Scientist: The target is the UPF0102 protein DFR26_0923 from Paraperlucidibaca.

Target sequence: MANTPQPLRAGSPTQHQGRYAERDACALLIAAGHTVITQNYCCRAGEIDIISLNFHGKLVFTEVRWRQSQQFGGAVATITAQKQRKLIKTAGFFLRRHPHYATFCTRFDVIAYSGSPPHWQRDWLRGAFSAF

Starting minibinder sequence: MELRREFDRARQLAENITPDQDEEVAAEFSEVANYLILSGASTEDAKEFARIILAAIRRNRGRPVSRTLIPYLRVMEARIEELEEERRRRAD

Predicted complex (target, then binder):
Amino acid sequence: MANTPQPLRAGSPTQHQGRYAERDACALLIAAGHTVITQNYCCRAGEIDIISLNFHGKLVFTEVRWRQSQQFGGAVATITAQKQRKLIKTAGFFLRRHPHYATFCTRFDVIAYSGSPPHWQRDWLRGAFSAF
Amino acid sequence: MELRREFDRARQLAENITPDQDEEVAAEFSEVANYLILSGASTEDAKEFARIILAAIRRNRGRPVSRTLIPYLRVMEARIEELEEERRRRAD
């Protein structure tokens, strides 16, 4: 594991689509005026794909999702209650670790991708769920 | 990005803020903050931008735009602490 070369491999299509989706989501947020604070935040409670500040000063925790099919409705329907609780818990760890953000209003977003690049569909669900 | 030019632009924008320029101010400050965070810019560059933000807040005290700017100051303060902590770890 340690010292293993980390070249980008010809991996599964899902691995490639996930990386493309995360890069596209980051660019979308920047183009929309967000300041990207960190990407791929990991702690013992879980992971958050993108943490950013929108131009209204709200701290936004974004989950990026990819699906092969476009049959799903809104992204809220595709995020399980278990995943929502994990994201909320992980955001709590982030806030405790970074007291500079203690007074910030927060929001949870989902950016959902369907299909395959370059022809995929993208749906940005602002405030897809709440911590309360 | 030509950082000195962007700092000068941010200073000038902050001196002439009107009520309808909140998005323009946020866009400029966000662009500079993104560059400083994502490109690995120096601690001194981050401190300089923090000083620019703070001066803009003080100049616009009592105006809504000063509230718009405070989150960017907090982000830069957090970034500066991260960079200083990294420097201390390397000096071990």

However plausible, the structures and binding effects here are all computed, not measured.

What does A26V with M76I in the binder do to the strength of the complex?

Colleague: It is predicted to weaken it greatly. Binder Ala26, in helix 2, rests against target Phe55, while Met76, in helix 4, has no lasting contact with the target. Both become beta-branched residues, which helices accommodate less readily. The variant has no reliable placement on the target, so neither substitution can be singled out. The starting design remains our template.

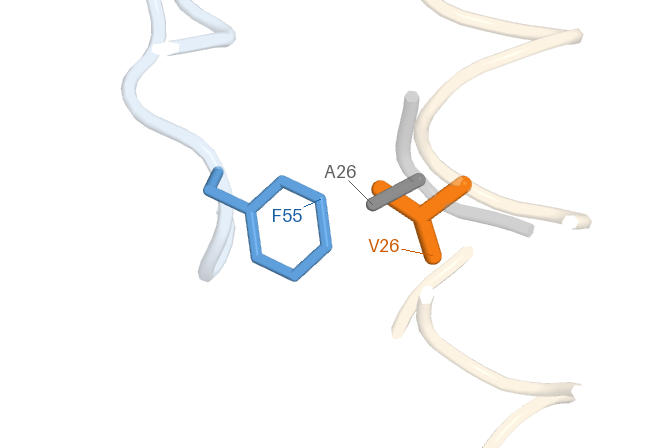
Binder substitution A26V beside target Phe55, with the old side chain gray, the new one orange and the target blue. Only one of the repeated predictions is pictured each time, with dashes for its possible hydrogen bonds; a bond that most other predictions lack is treated as absent in the text.

Scientist: If E23D and S30A go into the template, is the complex more or less stable?

Colleague: Much less stable in the prediction, with no dependable binding arrangement. Binder Glu23 lies against target Phe55, and binder Ser30 hydrogen-bonds to target Thr35 and the backbone of Gly33 and His34. Alanine has no hydroxyl to offer, which plausibly explains the loss. Neither substitution is kept.

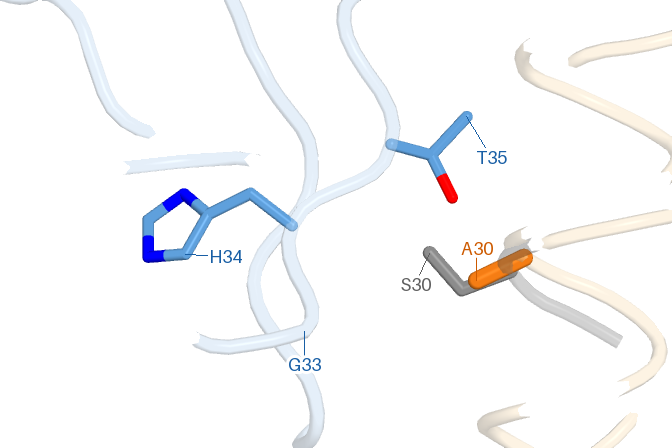
S30A beside target Gly33, His34 and Thr35.

Scientist: What verdict would you give A14T with R74P?

Colleague: Neutral; predicted binding is about level. Binder position 14, in helix 1, makes no sustained contact either way. Binder Arg74 leans on target Phe104, and proline keeps that contact while also reaching His100. Proline usually disturbs helices, but seems tolerated here, suggesting that the arginine's charge is dispensable. The template is unchanged.

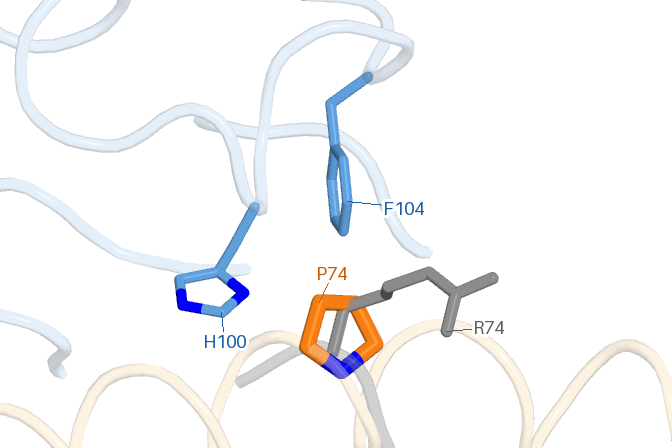
R74P beside target His100 and Phe104.

Scientist: Are R5E, Q12R and E77L together likely to hurt the interaction?

Colleague: Yes, they are expected to hurt it badly, and are dropped. Binder Arg5 and Gln12, in helix 1, do not engage the target, and Glu77, in helix 4, only grazes target His100. Such sparse contacts do not explain why the variant finds no convincing fit.

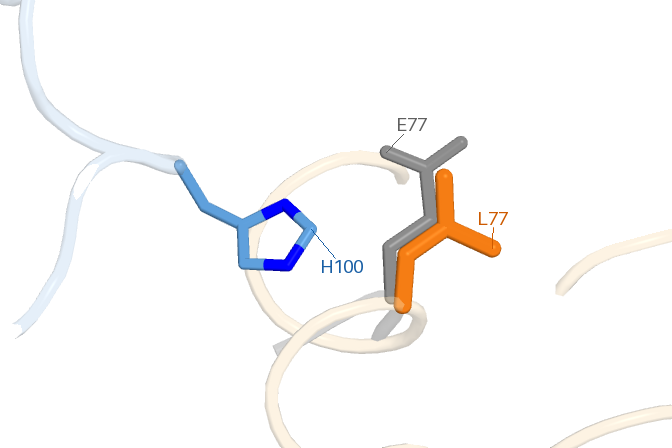
E77L near target His100, with the variant overlaid on the template's pose.

Scientist: Would the binder bind better or worse after V75M, E81Y and E82I?

Colleague: Far worse, by prediction, with no clear bound position. In helix 4, binder Val75 nestles against target Ile37 and Tyr101, Glu81 hydrogen-bonds to target His100, and Glu82 brushes target His98. The longer methionine may crowd its hydrophobic niche, or tyrosine may forfeit the hydrogen bond. We keep the template.

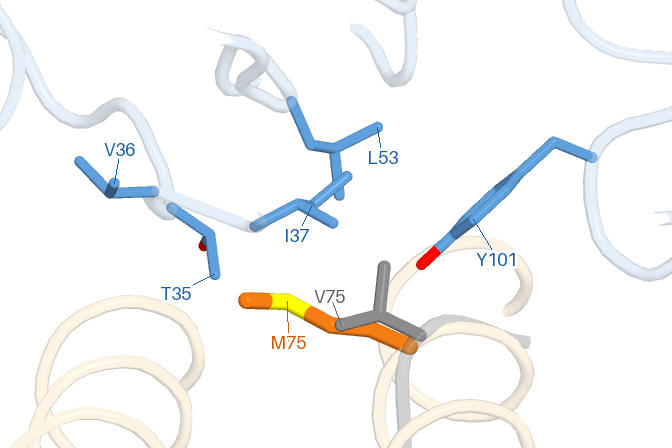
V75M overlaid on the template's pose, among target Thr35, Val36, Ile37, Leu53 and Tyr101.

Scientist: What do E23K, T68L and E81Q do to the strength of the complex?

Colleague: They sharply weaken the modelled complex, leaving its arrangement uncertain. Binder Glu23 reverses charge beside target Phe55, and binder Glu81 loses its charge where it bonds to target His100. Binder Thr68 has no regular partner. Either acidic group could matter, but their effects cannot be separated. None of these carries forward.

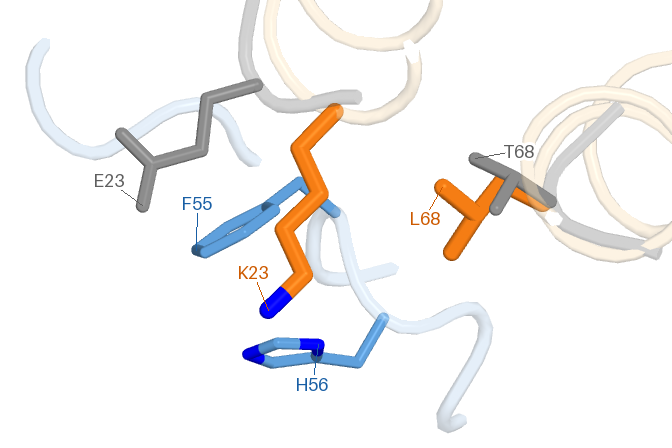
E23K and T68L overlaid on the template's pose, near target Phe55 and His56.

Scientist: With E23D, A26V and E31R, is the complex more or less stable?

Colleague: Much more stable, as computed, and this variant becomes the template. Binder Asp23 and Val26 both stay against target Phe55, while position 31 remains free of steady contacts. Valine may cover the aromatic ring better than alanine, but the unchanged partners leave the gain unexplained. E23D and A26V each appear in an earlier losing variant, so the accompanying substitutions evidently matter.

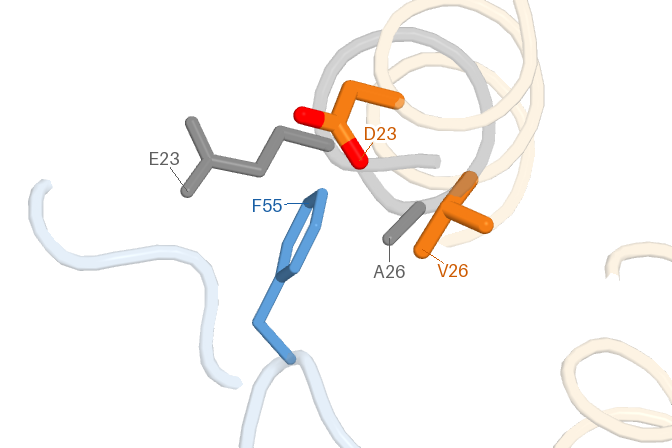
E23D and A26V beside target Phe55.

Scientist: What is your verdict on V26K with E81A?

Colleague: Strongly unfavourable; predicted binding falls, and no trustworthy pose emerges. Lysine puts a charge where binder Val26 offers a nonpolar surface to target Phe55. Alanine removes the side chain with which binder Glu81 touches and hydrogen-bonds to target His100. Either could be costly, and both are discarded.

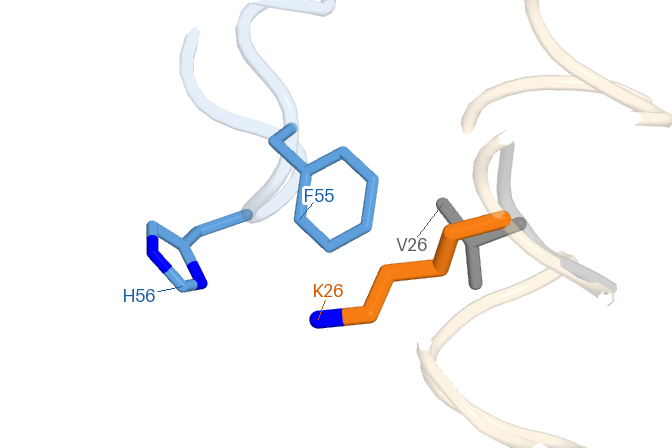
V26K overlaid on the template's pose, near target Phe55 and His56.

Scientist: Is the combination of V26I, S66A and Y72K likely to hurt?

Colleague: Yes, severely, according to the prediction, so the template stands. Binder Tyr72 lies on target Leu53, a hydrophobic partner that probably suits lysine poorly. Isoleucine also adds bulk at target Phe55, while binder Ser66 has no consistent contact to lose. With the variant's placement unresolved, the cause stays uncertain.

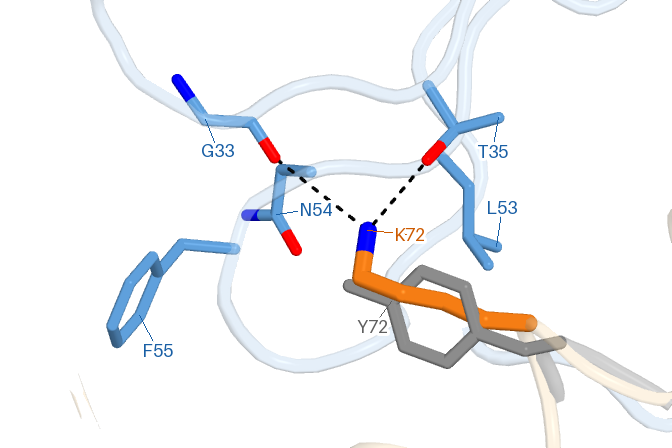
Y72K near target Thr35, Leu53, Asn54 and Phe55.

Scientist: Would binding be better or worse after D23L, L38F and Y72L?

Colleague: Far worse in the modelling, despite broader contact. Binder Leu23 still meets target Phe55. Phenylalanine at 38 extends from target Val36 to Cys26 and Ile30, and leucine at 72 touches target Thr35 as well as Leu53. Binder Asn34 also gains target Ile30, and binder Val75 gains target Leu53. These contacts do not account for the drop, and the variant is set aside.

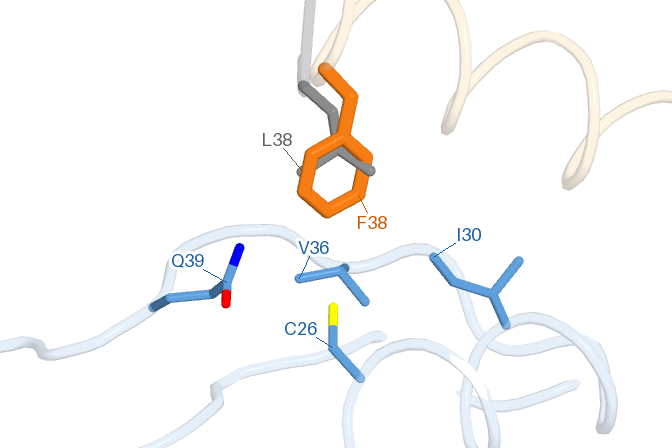
L38F among target Cys26, Ile30, Val36 and Gln39.

Scientist: How do N34D, I37T and A78Q affect the strength of the complex?

Colleague: They are predicted to weaken it greatly, leaving no settled pose. Binder Asn34 rests on target Thr35 and hydrogen-bonds to the backbone of target His34 and Val36. Its amide can donate and accept, whereas aspartate only accepts, which may break that pairing. Threonine also makes binder Ile37 smaller and more polar against the target's own Ile37, and glutamine enlarges binder Ala78 beside target His100 and Tyr101. None is retained.

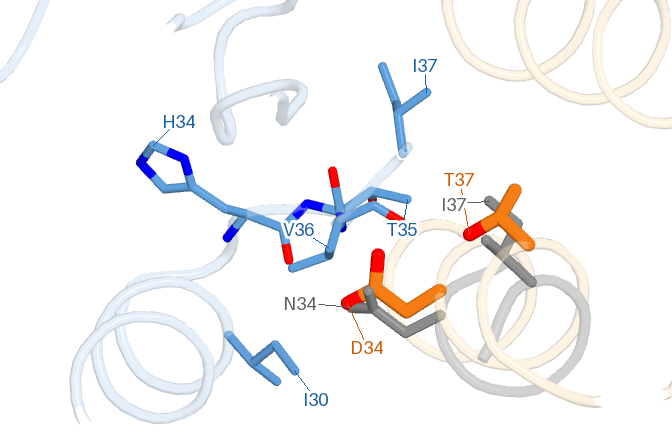
N34D and I37T overlaid on the template's pose, near target His34, Thr35, Val36 and Ile37.

Scientist: If D23F, E77D and A78M go in, is the complex more or less stable?

Colleague: Much less stable, by prediction, with no credible docking. Binder Ala78 sits against target His100 and Tyr101, where methionine may be too long. Phenylalanine replaces the small binder Asp23 beside target Phe55, and binder Glu77, which just skims target His100, is shortened. Crowding is one possible reading. The template stays.

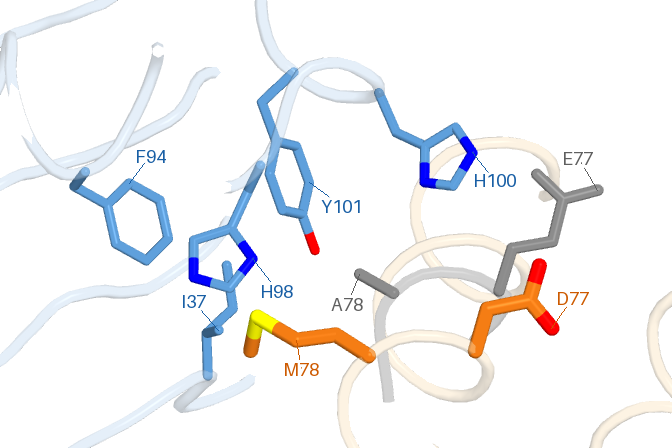
A78M and E77D near target Phe94, His98, His100 and Tyr101.

Scientist: What verdict do P71L and Y72I get?

Colleague: Very unfavourable; computed binding drops steeply, so neither is adopted. Leucine retains binder Pro71's contacts with target Leu53, Gly57 and Phe104, but isoleucine at 72 only brushes target Thr35 and Leu53. Looser packing there may be responsible, as may the loss of proline's rigid backbone.

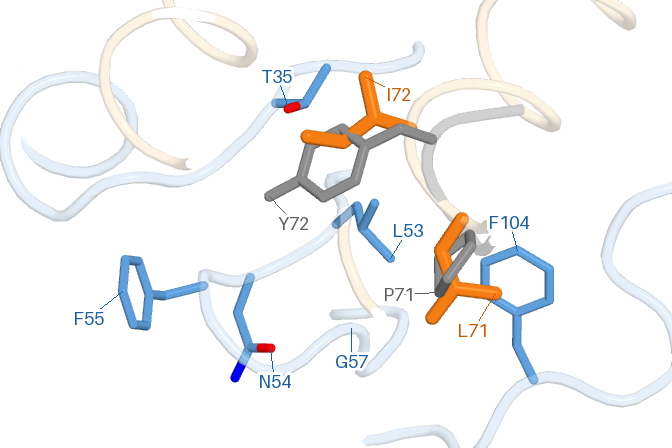
P71L and Y72I near target Thr35, Leu53, Gly57 and Phe104.

Scientist: Are N34H, T68Y and E85Q likely to harm the interaction?

Colleague: Yes, the expected harm is large, and the binder has no definite seat on the target. A histidine ring may not reproduce binder Asn34's bonds to the backbone of target His34 and Val36. Binder Thr68 and Glu85 make only glancing contact with target Phe55 and Arg97, respectively, though their substitutions could contribute. All are left behind.

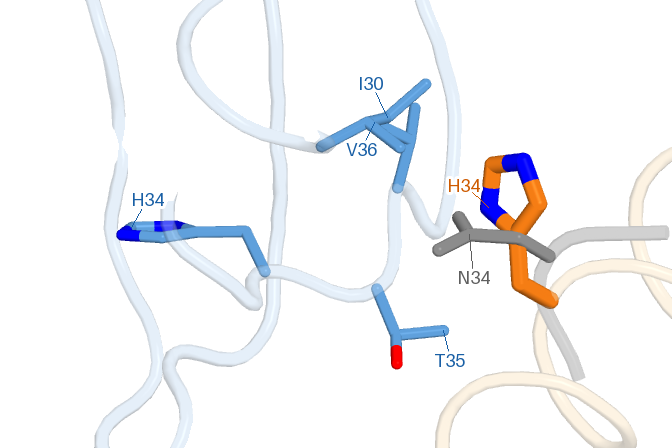
N34H beside target Ile30, His34, Thr35 and Val36.

Scientist: Does the binder bind better or worse with R4Q and S30R?

Colleague: Much worse, as predicted, without a well-defined complex. Binder Arg4 has no stable target contact, but Ser30 hydrogen-bonds to target Thr35 and the Gly33 backbone. Arginine is probably too large for that close approach. Together with the alanine variant, this suggests a need for a small hydroxyl side chain. The template holds.

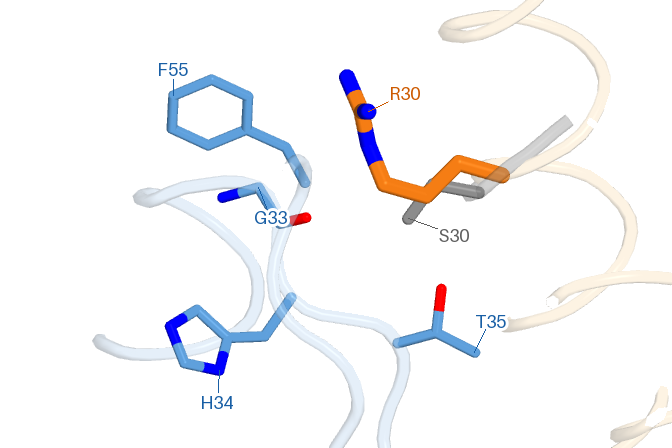
S30R near target Gly33, His34, Thr35 and Phe55.

Scientist: What does Y72L with E81D do to the strength of the complex?

Colleague: It strengthens the modelled complex, and both substitutions enter the template. Binder Leu72 contacts target Thr35 and Leu53, binder Val75 now reaches Leu53 too, and the shorter binder Asp81 preserves the packing and hydrogen bond with target His100. Either substitution may supply the gain. Y72L also appears in the losing variant with D23L and L38F, which casts suspicion on those companions.

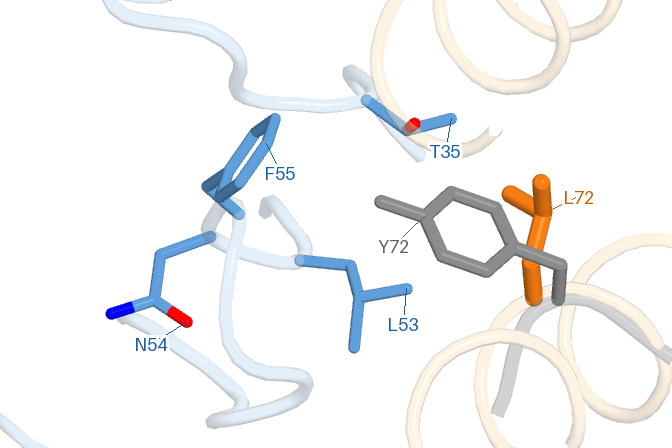
Y72L beside target Thr35, Leu53, Asn54 and Phe55.

Scientist: With I17P, L72Y and A78N, is the complex more or less stable?

Colleague: More stable in the prediction, making this the template. Binder Asn78 keeps alanine's contacts with target His100 and Tyr101, adds His98, and hydrogen-bonds to Tyr101. Binder Glu77 now presses against target His100 and hydrogen-bonds to it. The restored Tyr72 keeps target Leu53 but gives up Thr35, and binder Pro17, in a loop, has no persistent contact. The new polar bonds plausibly help, although A78N is never tested alone.

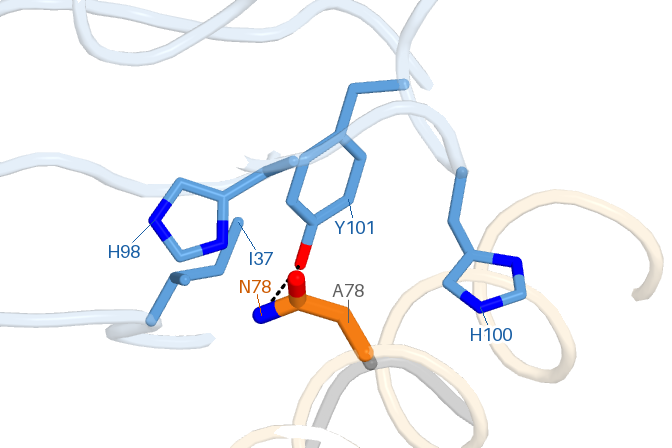
A78N among target Ile37, His98, His100 and Tyr101.

Scientist: What verdict would you give D23R, P71F and R74Y?

Colleague: Highly unfavourable; predicted binding falls, with no reliable bound arrangement. Binder Pro71 fits against target Leu53, Gly57 and Phe104, and binder Arg74 against target His100 and Phe104, so aromatic rings at both may overfill that patch. Arginine at 23 also reverses the charge beside target Phe55. These are not kept.

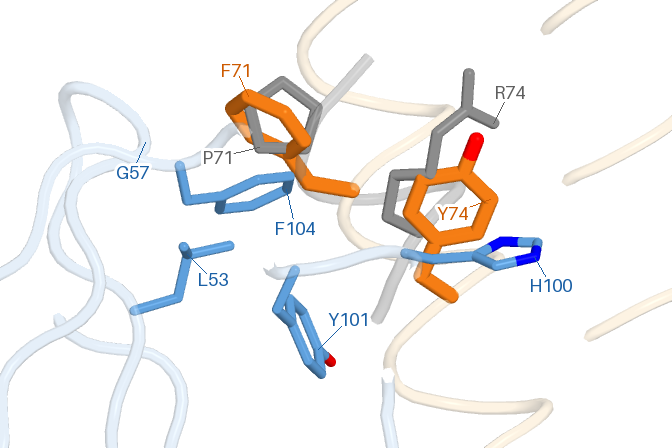
P71F and R74Y near target Leu53, Gly57, His100, Tyr101 and Phe104.

Scientist: Which design comes out best overall?

Colleague: The template carrying I17P, E23D, A26V, E31R, A78N and E81D. It is predicted to bind far better than the starting design, and its interface is modelled with confidence.

Final sequence: MELRREFDRARQLAENPTPDQDDEVVAEFSRVANYLILSGASTEDAKEFARIILAAIRRNRGRPVSRTLIPYLRVMENRIDELEEERRRRAD

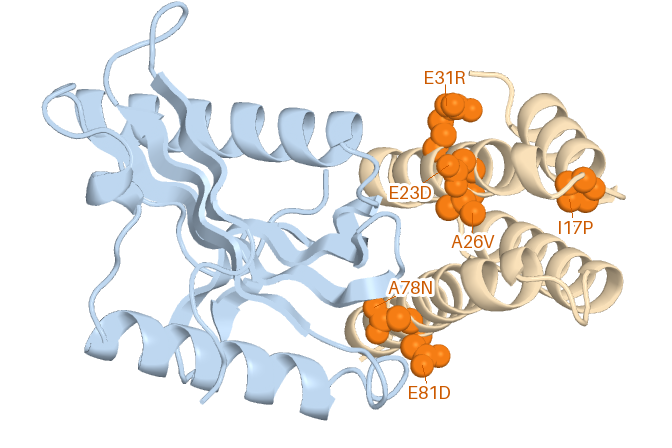
The whole final complex, with the target pale blue, the binder pale orange and side chains that differ from the start as orange spheres.

Scientist: So what does this target want from a binder?

Colleague: The predictions favour compact side chains on helices 2 and 4, though each preference is inferred from combined substitutions. On helix 2, binder Ser30 and Asn34 supply short polar groups that hydrogen-bond along target His34 to Val36. A small acid at 23 and valine at 26 lie against target Phe55, and binder Ile37 gives target Ile37 a hydrophobic partner.

On helix 4, binder Pro71, tyrosine or leucine at 72, and Val75 cover the hydrophobic surface around target Leu53, Tyr101 and Phe104. Position 74 accepts arginine or proline. Binder Asn78 hydrogen-bonds to target Tyr101, and acidic residues at 77 and 81 do the same with target His100.

The predictions disfavour variants that replace binder Ser30 or Asn34, put positive charge at 23, 26 or 72, remove the acid at 81, or bring long or bulky side chains to 71, 75 or 78. Extra hydrophobic contact alone is no guarantee of better predicted binding.